# Antibody Fv designs against a DUF2283 protein

The target was a DUF2283 domain-containing protein from Pseudomonadota. The modelled site spanned one face of a helix, neighbouring strands and several loops, one of them acidic.

Target sequence: MNQTYDSSTDSLYLEVRPLPSRRTGEVEEDVFLDLGEDGDPFGYDIKHASEKTELVQRFMRECDHQARSPCAE

Starting Fv: VH: QVQLQQSGPGLVKPSQTLSLTCGISGDSITSSGVTWNWLRQSPSRGLEWLGRTHSSPSLTNDYAVSMKSRITINPDTSRNQFSLQLNSVTPEDTAVYYCARKAVPYDGSGPAPFDVWGRGTLVTVSS VL: QSVLTQPPSASGTPGQRVTISCSGSSSNIRMAGVNWYQQVPGKPPKLLIYYNKRRSSGVSDRFSGSKSGTSASLAISGLQSEDEADYYCEAFDVFLGESVFGGGTKLTVL

In silico complex, binder last:
Amino acid sequence: MNQTYDSSTDSLYLEVRPLPSRRTGEVEEDVFLDLGEDGDPFGYDIKHASEKTELVQRFMRECDHQARSPCAE
Amino acid sequence: QVQLQQSGPGLVKPSQTLSLTCGISGDSITSSGVTWNWLRQSPSRGLEWLGRTHSSPSLTNDYAVSMKSRITINPDTSRNQFSLQLNSVTPEDTAVYYCARKAVPYDGSGPAPFDVWGRGTLVTVSS
Amino acid sequence: QSVLTQPPSASGTPGQRVTISCSGSSSNIRMAGVNWYQQVPGKPPKLLIYYNKRRSSGVSDRFSGSKSGTSASLAISGLQSEDEADYYCEAFDVFLGESVFGGGTKLTVL
């Protein structure tokens, strides 16, 4: 999983798969889902990311417990 | 109207290979935004996703981690169908097997659900 | 053990409202949403609700869905005898890269 943070907009992008994507809408406030061409989640765009540390930390903890791949850089 | 038609033997002996085929009518196995899936259902394990094939952006097969060592899914674009092969079966592989289409909804909202299912094939693994 | 957790059974009388819960995690229900399927005995599952609350084509407005955080709920209002079936929740899990299912809820109409 790849992470990209833009400090000028306080936006965090979490790329969970390296596929072409399209934006499908808001998952919850400030969290947007991109789908791959297979119709499954490709990535998440998190606005105001500095205010959503619990969401990101909880998501990353679950990734580590799945033991599939490194979730941190 | 999209329909899925399953075929294959309902009885397989332990250690042999389970083989099933799913024919597609009303859609193409190469359609974008669609994946073609195999699942199974048993009283002890419930519904389990086994794997899929899809062609967009390129031909890709994905398998459940628990099944990777024994499973093969083969698309056949000329016949508009896809198959399941499960090697080295045991009685724990006894289940109703389904093929299913997973497709992005018309309104574009959210991840693709399993919107079309085959009727199911009971496969019993017994000596 | 199913990845998503559902109660094994639910019941109601005709005309009542019944809810069926589904519990998951951030990697599935919260971040990818939930789908609901009805399975009448002897039939394959049928899509009822997709992406938390959207009804599939031809599904009665007596069925509704909701999501809050890592949990989801299917509600059936005006319960009828033909609603007696098994109900499954399902979500894509972004870390497993797989669809995961609840164990199913058997709804009995008393």

All structures and binding effects described here, however plausible, were computed and not measured. Residues are numbered sequentially along each chain, and antibody positions are marked VH or VL. Each design was compared with the template, the best design up to that point.

## CDR-L1 and the target helix

The first design introduced VH S32->G/VL R30->E into the starting Fv, which had no reliable pose from which to read contacts. In the predictions, the change seemed to help, and this design became the template. VL E30 lay against target L55 and formed a salt bridge with R58, while VH G32 made no lasting contact. Reversing the charge plausibly replaced repulsion from R58 with attraction, although neither substitution was tested alone.

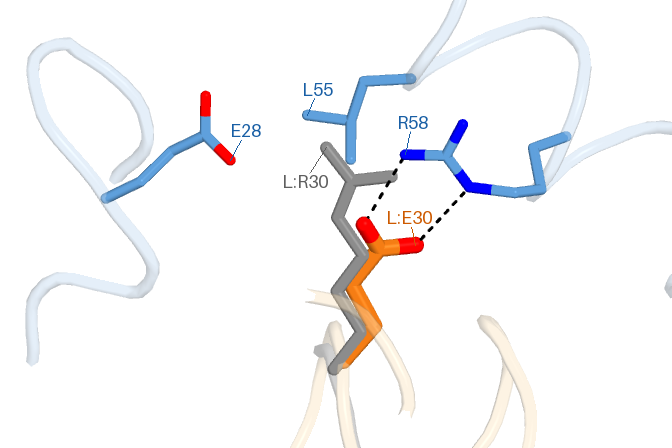
VL R30->E near target E28, L55 and R58, with the old side chain gray, the new one orange and target residues blue. Each close-up shows one of several predicted models, with close polar atoms joined by dashes; only those that persist from model to model count as bonds in the text.

VH G110->M/VL A32->L enlarged residues that grazed target L35 and target P41 and Y44, respectively. The variant was predicted to be far less able to bind, and could not be placed reliably. One or both sites may have lacked room for a larger side chain.

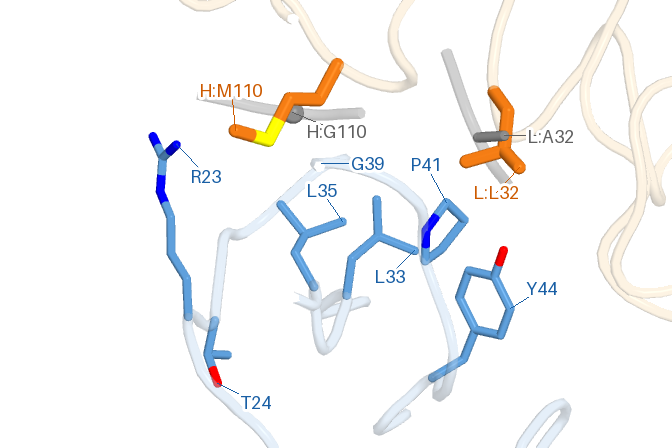
VH G110->M/VL A32->L with target R23, L33, L35, P41 and Y44.

In VH T35->S/VH P57->R/VL L96->N, the original threonine rested on target D38, the proline on E37, and the leucine lightly against Q66 and R68. These substitutions made predicted binding much weaker, and the pose became uncertain. Lost packing or the loss of proline's rigidity could have contributed.

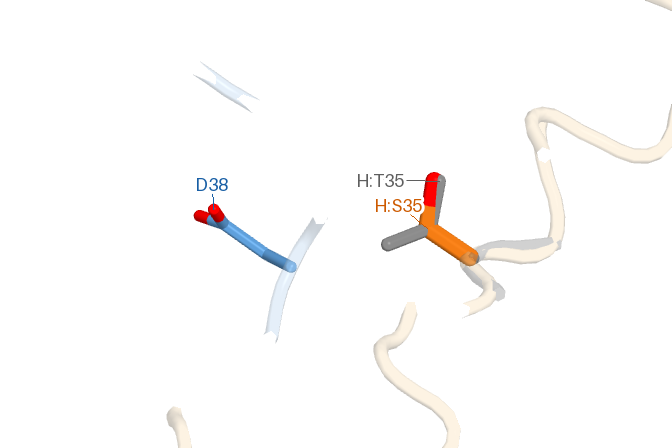
VH T35->S beside target D38, with the variant laid onto the template's pose.

VL S26->R/VL S27->G/VL L96->V replaced two serines that hydrogen-bonded to target E62, along with the same leucine. VL S26 also touched target R58 and bonded to the F59 backbone. Binding was expected to be far weaker than the template's, and no dependable pose emerged. Both hydroxyls were gone, and the new arginine may have been repelled by target R58.

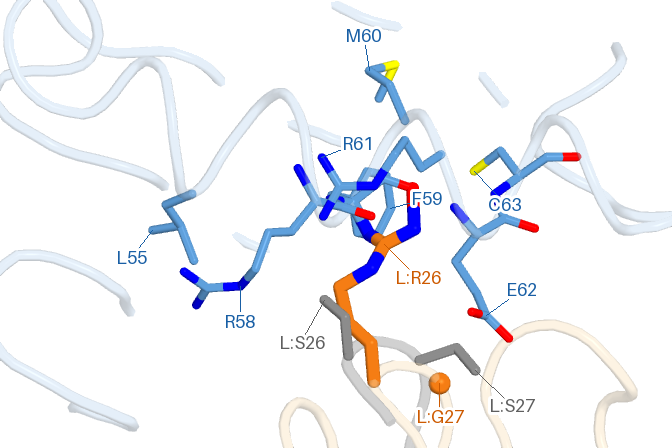
VL S26->R/VL S27->G along target R58, F59 and E62.

VL M31->I/VL F95->L altered two hydrophobic contacts. The methionine lay on target Y44, L55 and F59, and the phenylalanine on a broad surface including M1, F59, E62 and C63. The change seemed to hurt modelled binding badly, leaving the pose unresolved. Hydrophobicity alone was apparently insufficient, so methionine's flexibility, the aromatic ring or both probably mattered.

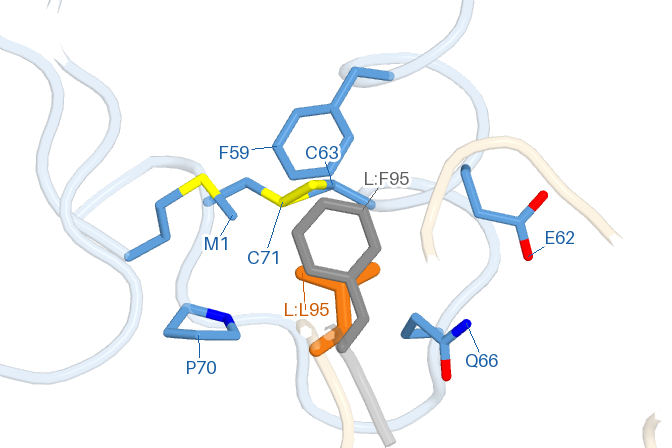
VL F95->L with target M1, F59, E62 and C63.

## The rim near target R17 and E62

VH L59->G/VH Y106->E/VL G97->Q changed three residues that had no steady contact with the target. The variant was predicted to be much better able to bind and became the template. VL Q97 reached target R17 and hydrogen-bonded to the P41 backbone, whereas both VH positions stayed out of contact. The glutamine's amide offered the most direct explanation, though indirect VH effects could not be excluded.

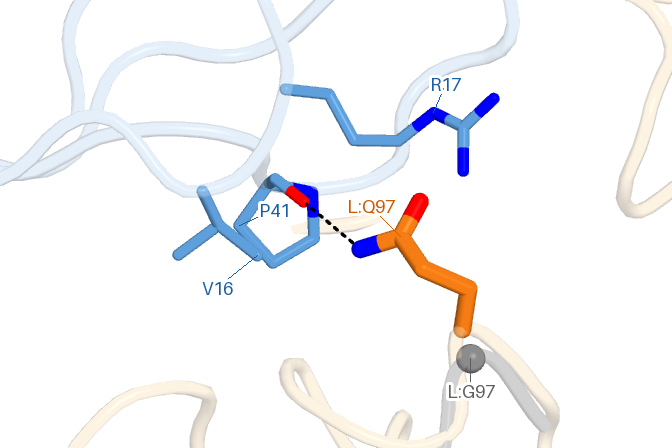
VL G97->Q with target V16, R17 and P41.

VH V34->A/VL E30->G/VL Q97->R changed a non-contacting valine, the glutamate paired with target R58 and the glutamine beside target R17. The substitutions made computed binding far weaker, with no trustworthy pose. Glycine could not keep the salt bridge, and arginine would have brought positive charge toward R17. Either might account for the loss.

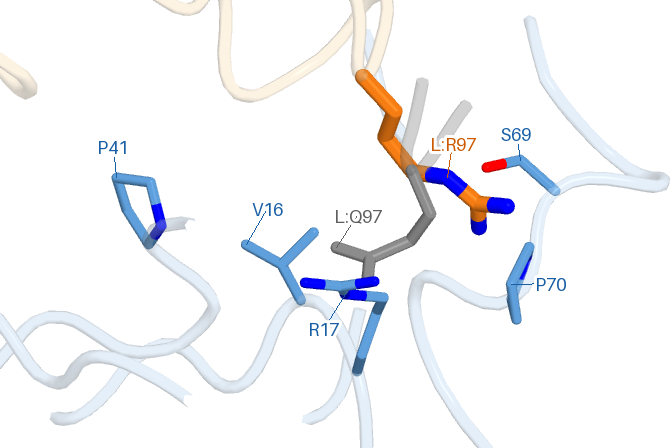
VL Q97->R near target R17 and P41.

In VH T60->N/VH P113->I/VL S27->R, the threonine had brushed target R17, the proline had made no steady contact, and the serine had hydrogen-bonded to target E62 and Q66. Binding was expected to be stronger than before, and this design was carried forward as the template. VL R27 kept hydrogen bonds to E62 and added a salt bridge with D64, suggesting that a long cation suited this acidic stretch. Neither new VH residue engaged the target, but framework VH D62 gained salt bridges with target R17 and R68, so the benefit may have been shared. VL V94 lost contact with target P41, and VL F95 shifted from Q66 to A67.

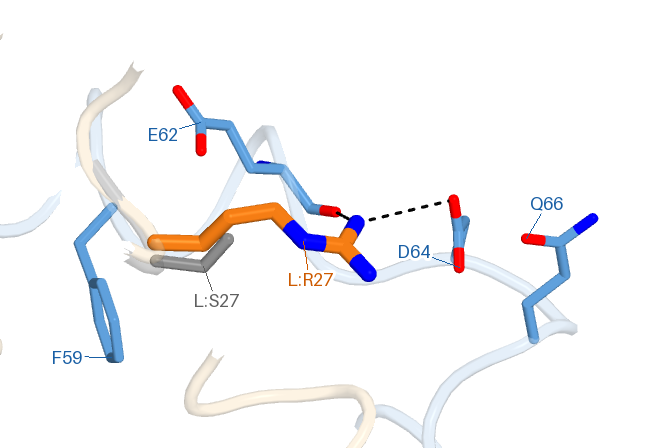
VL S27->R with target E62, D64 and Q66.

## The hydrophobic patch and acidic loop

VH S56->T/VL V94->R replaced a serine that skimmed target E37 and a valine seated against V16, Y44 and F59. In the model, the change seemed to hurt greatly, and no convincing pose remained. Forcing a long, charged side chain into a nonpolar patch was the likelier cause.

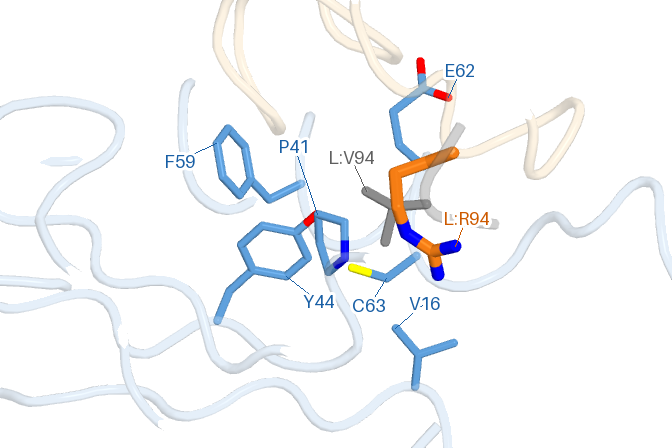
VL V94->R against target V16, Y44 and F59.

VH A112->T/VL F95->N changed an alanine bonded backbone to backbone with target G39, and the phenylalanine covering target M1, F59, E62, C63 and A67. The variant was predicted to be far less able to bind. VH T112 preserved the G39 contacts, but VL N95 only touched target H65 and bonded to the E62 backbone. The ring's packing and the backbone bond to target R68 disappeared, as did the salt bridge from VH D62 to R17. As with the leucine variant, removing the ring probably contributed.

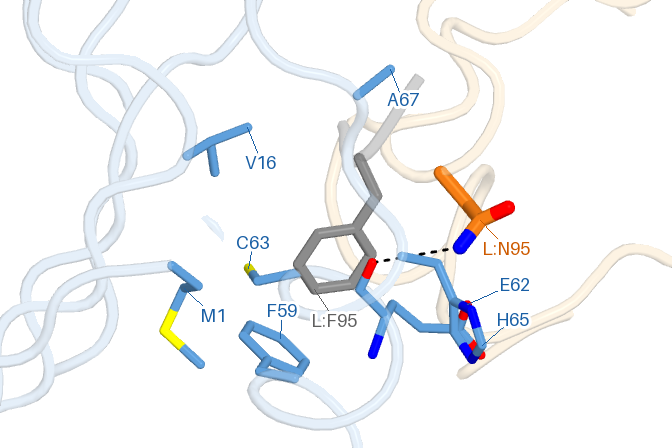
VL F95->N with target M1, F59, E62, C63 and H65.

VH T35->Y/VH A112->Q/VL M31->W enlarged residues resting, respectively, on target D38, on G39, and on Y44, L55 and F59. This made predicted binding much weaker. Both new VH residues hydrogen-bonded to D38, and the tryptophan extended to target L14, V31, I46 and V56. However, VH R52, D62 and K102 lost their salt bridges to target D38, R17 and D40. The extra bulk may have displaced VH enough to outweigh the added contacts.

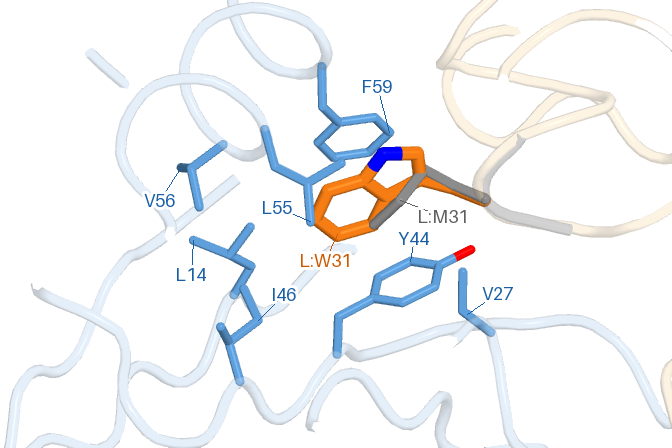
VL M31->W among target L14, Y44, I46, L55 and F59.

VH V34->Y/VL F92->K replaced a valine at the fringe of target D38 and a phenylalanine lying over D40 and P41. Binding was expected to fall far below the template's. The tyrosine remained marginal, while the lysine paired with D40 and still touched P41. VH R52 and D62 lost their salt bridges, and VL E30 approached the like-charged target E28. The new ion pair apparently could not compensate.

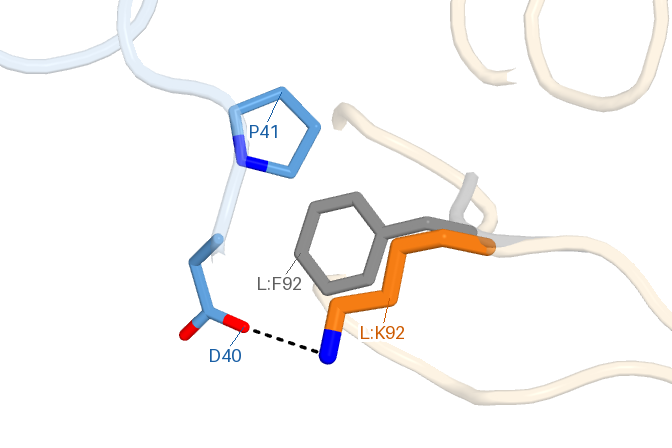
VL F92->K beside target D40 and P41.

## CDR-H3 and the light-chain loops

VH G110->E/VL S26->E changed a glycine whose backbone bonded to target R23 and a serine contacting R58 and E62. The change seemed to hurt predicted binding severely. VH E110 lost the R23 bond and only grazed target L35. VL E26 sat close to target E62, and charge repulsion may explain why VL S25, E26 and R27 all lost hydrogen bonds to it.

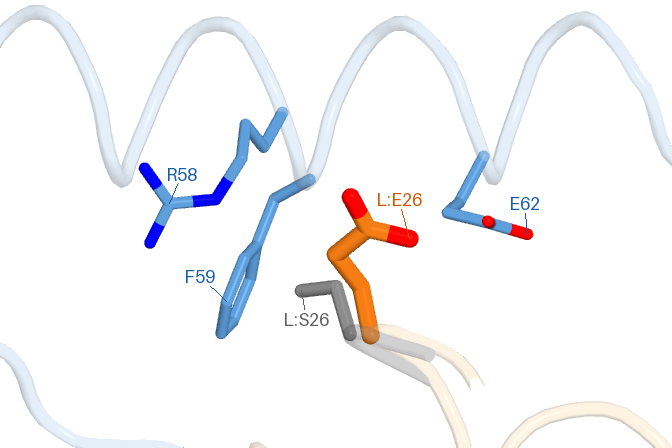
VL S26->E with target R58, F59 and E62.

VH V34->Y/VH A112->S/VL R27->K replaced residues contacting target D38 (lightly), G39, and E62 and D64, respectively. The variant was predicted to be about as able to bind, and the template was retained. VH S112 kept the G39 contacts and added a bond to the D38 backbone. VL K27 stayed on E62 but lost the D64 salt bridge, so gains and losses may have balanced. VH Y34 made no steady contact, and its tolerance here suggested that VL F92->K had driven the earlier loss.

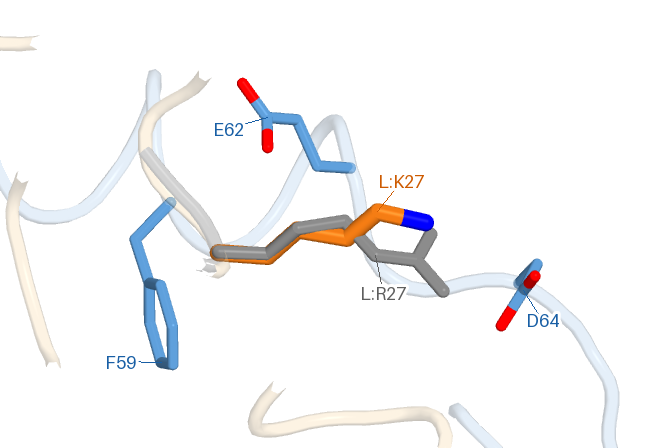
VL R27->K with target F59, E62 and D64.

VH A112->V/VL V94->Y enlarged the alanine on target G39 and the valine against V16, Y44 and F59. The pair made modelled binding far weaker, and the Fv could not be positioned with confidence. Tyrosine, like arginine, may have been too large for VL 94, although crowding at VH 112 remained possible.

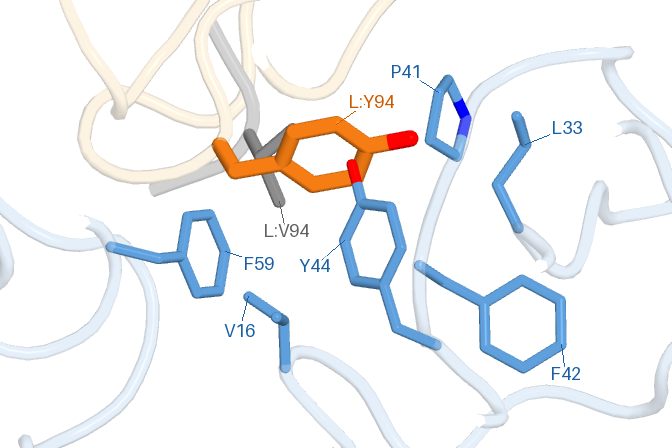
VL V94->Y near target V16, Y44 and F59, with the variant laid onto the template's pose.

## What the target asks of a binder

The best design carried VH S32->G/L59->G/T60->N/Y106->E/P113->I and VL S27->R/R30->E/G97->Q. Its interface was modelled with confidence, and it was predicted to bind far better than the starting Fv.

Final Fv: VH: QVQLQQSGPGLVKPSQTLSLTCGISGDSITSGGVTWNWLRQSPSRGLEWLGRTHSSPSGNNDYAVSMKSRITINPDTSRNQFSLQLNSVTPEDTAVYYCARKAVPEDGSGPAIFDVWGRGTLVTVSS VL: QSVLTQPPSASGTPGQRVTISCSGSSRNIEMAGVNWYQQVPGKPPKLLIYYNKRRSSGVSDRFSGSKSGTSASLAISGLQSEDEADYYCEAFDVFLQESVFGGGTKLTVL

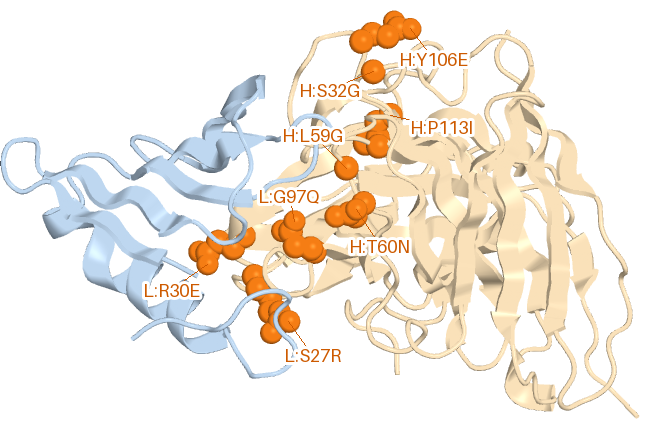
The final complex, with the target pale blue, the Fv pale orange and side chains that differ from the start as orange spheres.

The predictions favored a closely fitted hydrophobic centre, with flexible VL M31, compact VL V94 and aromatic VL F95 around target F59 and its neighbours, and aromatic VL F92 over target P41. Along the helix, they favored an acid at VL 30 for target R58, serines at VL 25 and 26 for E62, and a long basic residue at VL 27 near E62 and D64. Glutamine suited VL 97 beside target R17 and P41.

On the VH side, the preferred designs kept glycine at 110 and alanine or serine at 112, with backbone bonds to target R23 and G39. The best also paired VH R52, K102 and D62 with target D38, D40 and R17 and R68, respectively. With the caveat that substitutions were always tested in groups, the predictions argued against extra bulk or charge in the centre, loss of either aromatic ring, like charges beside target R17, R58 or E62, and new contacts gained at the expense of the VH salt bridges.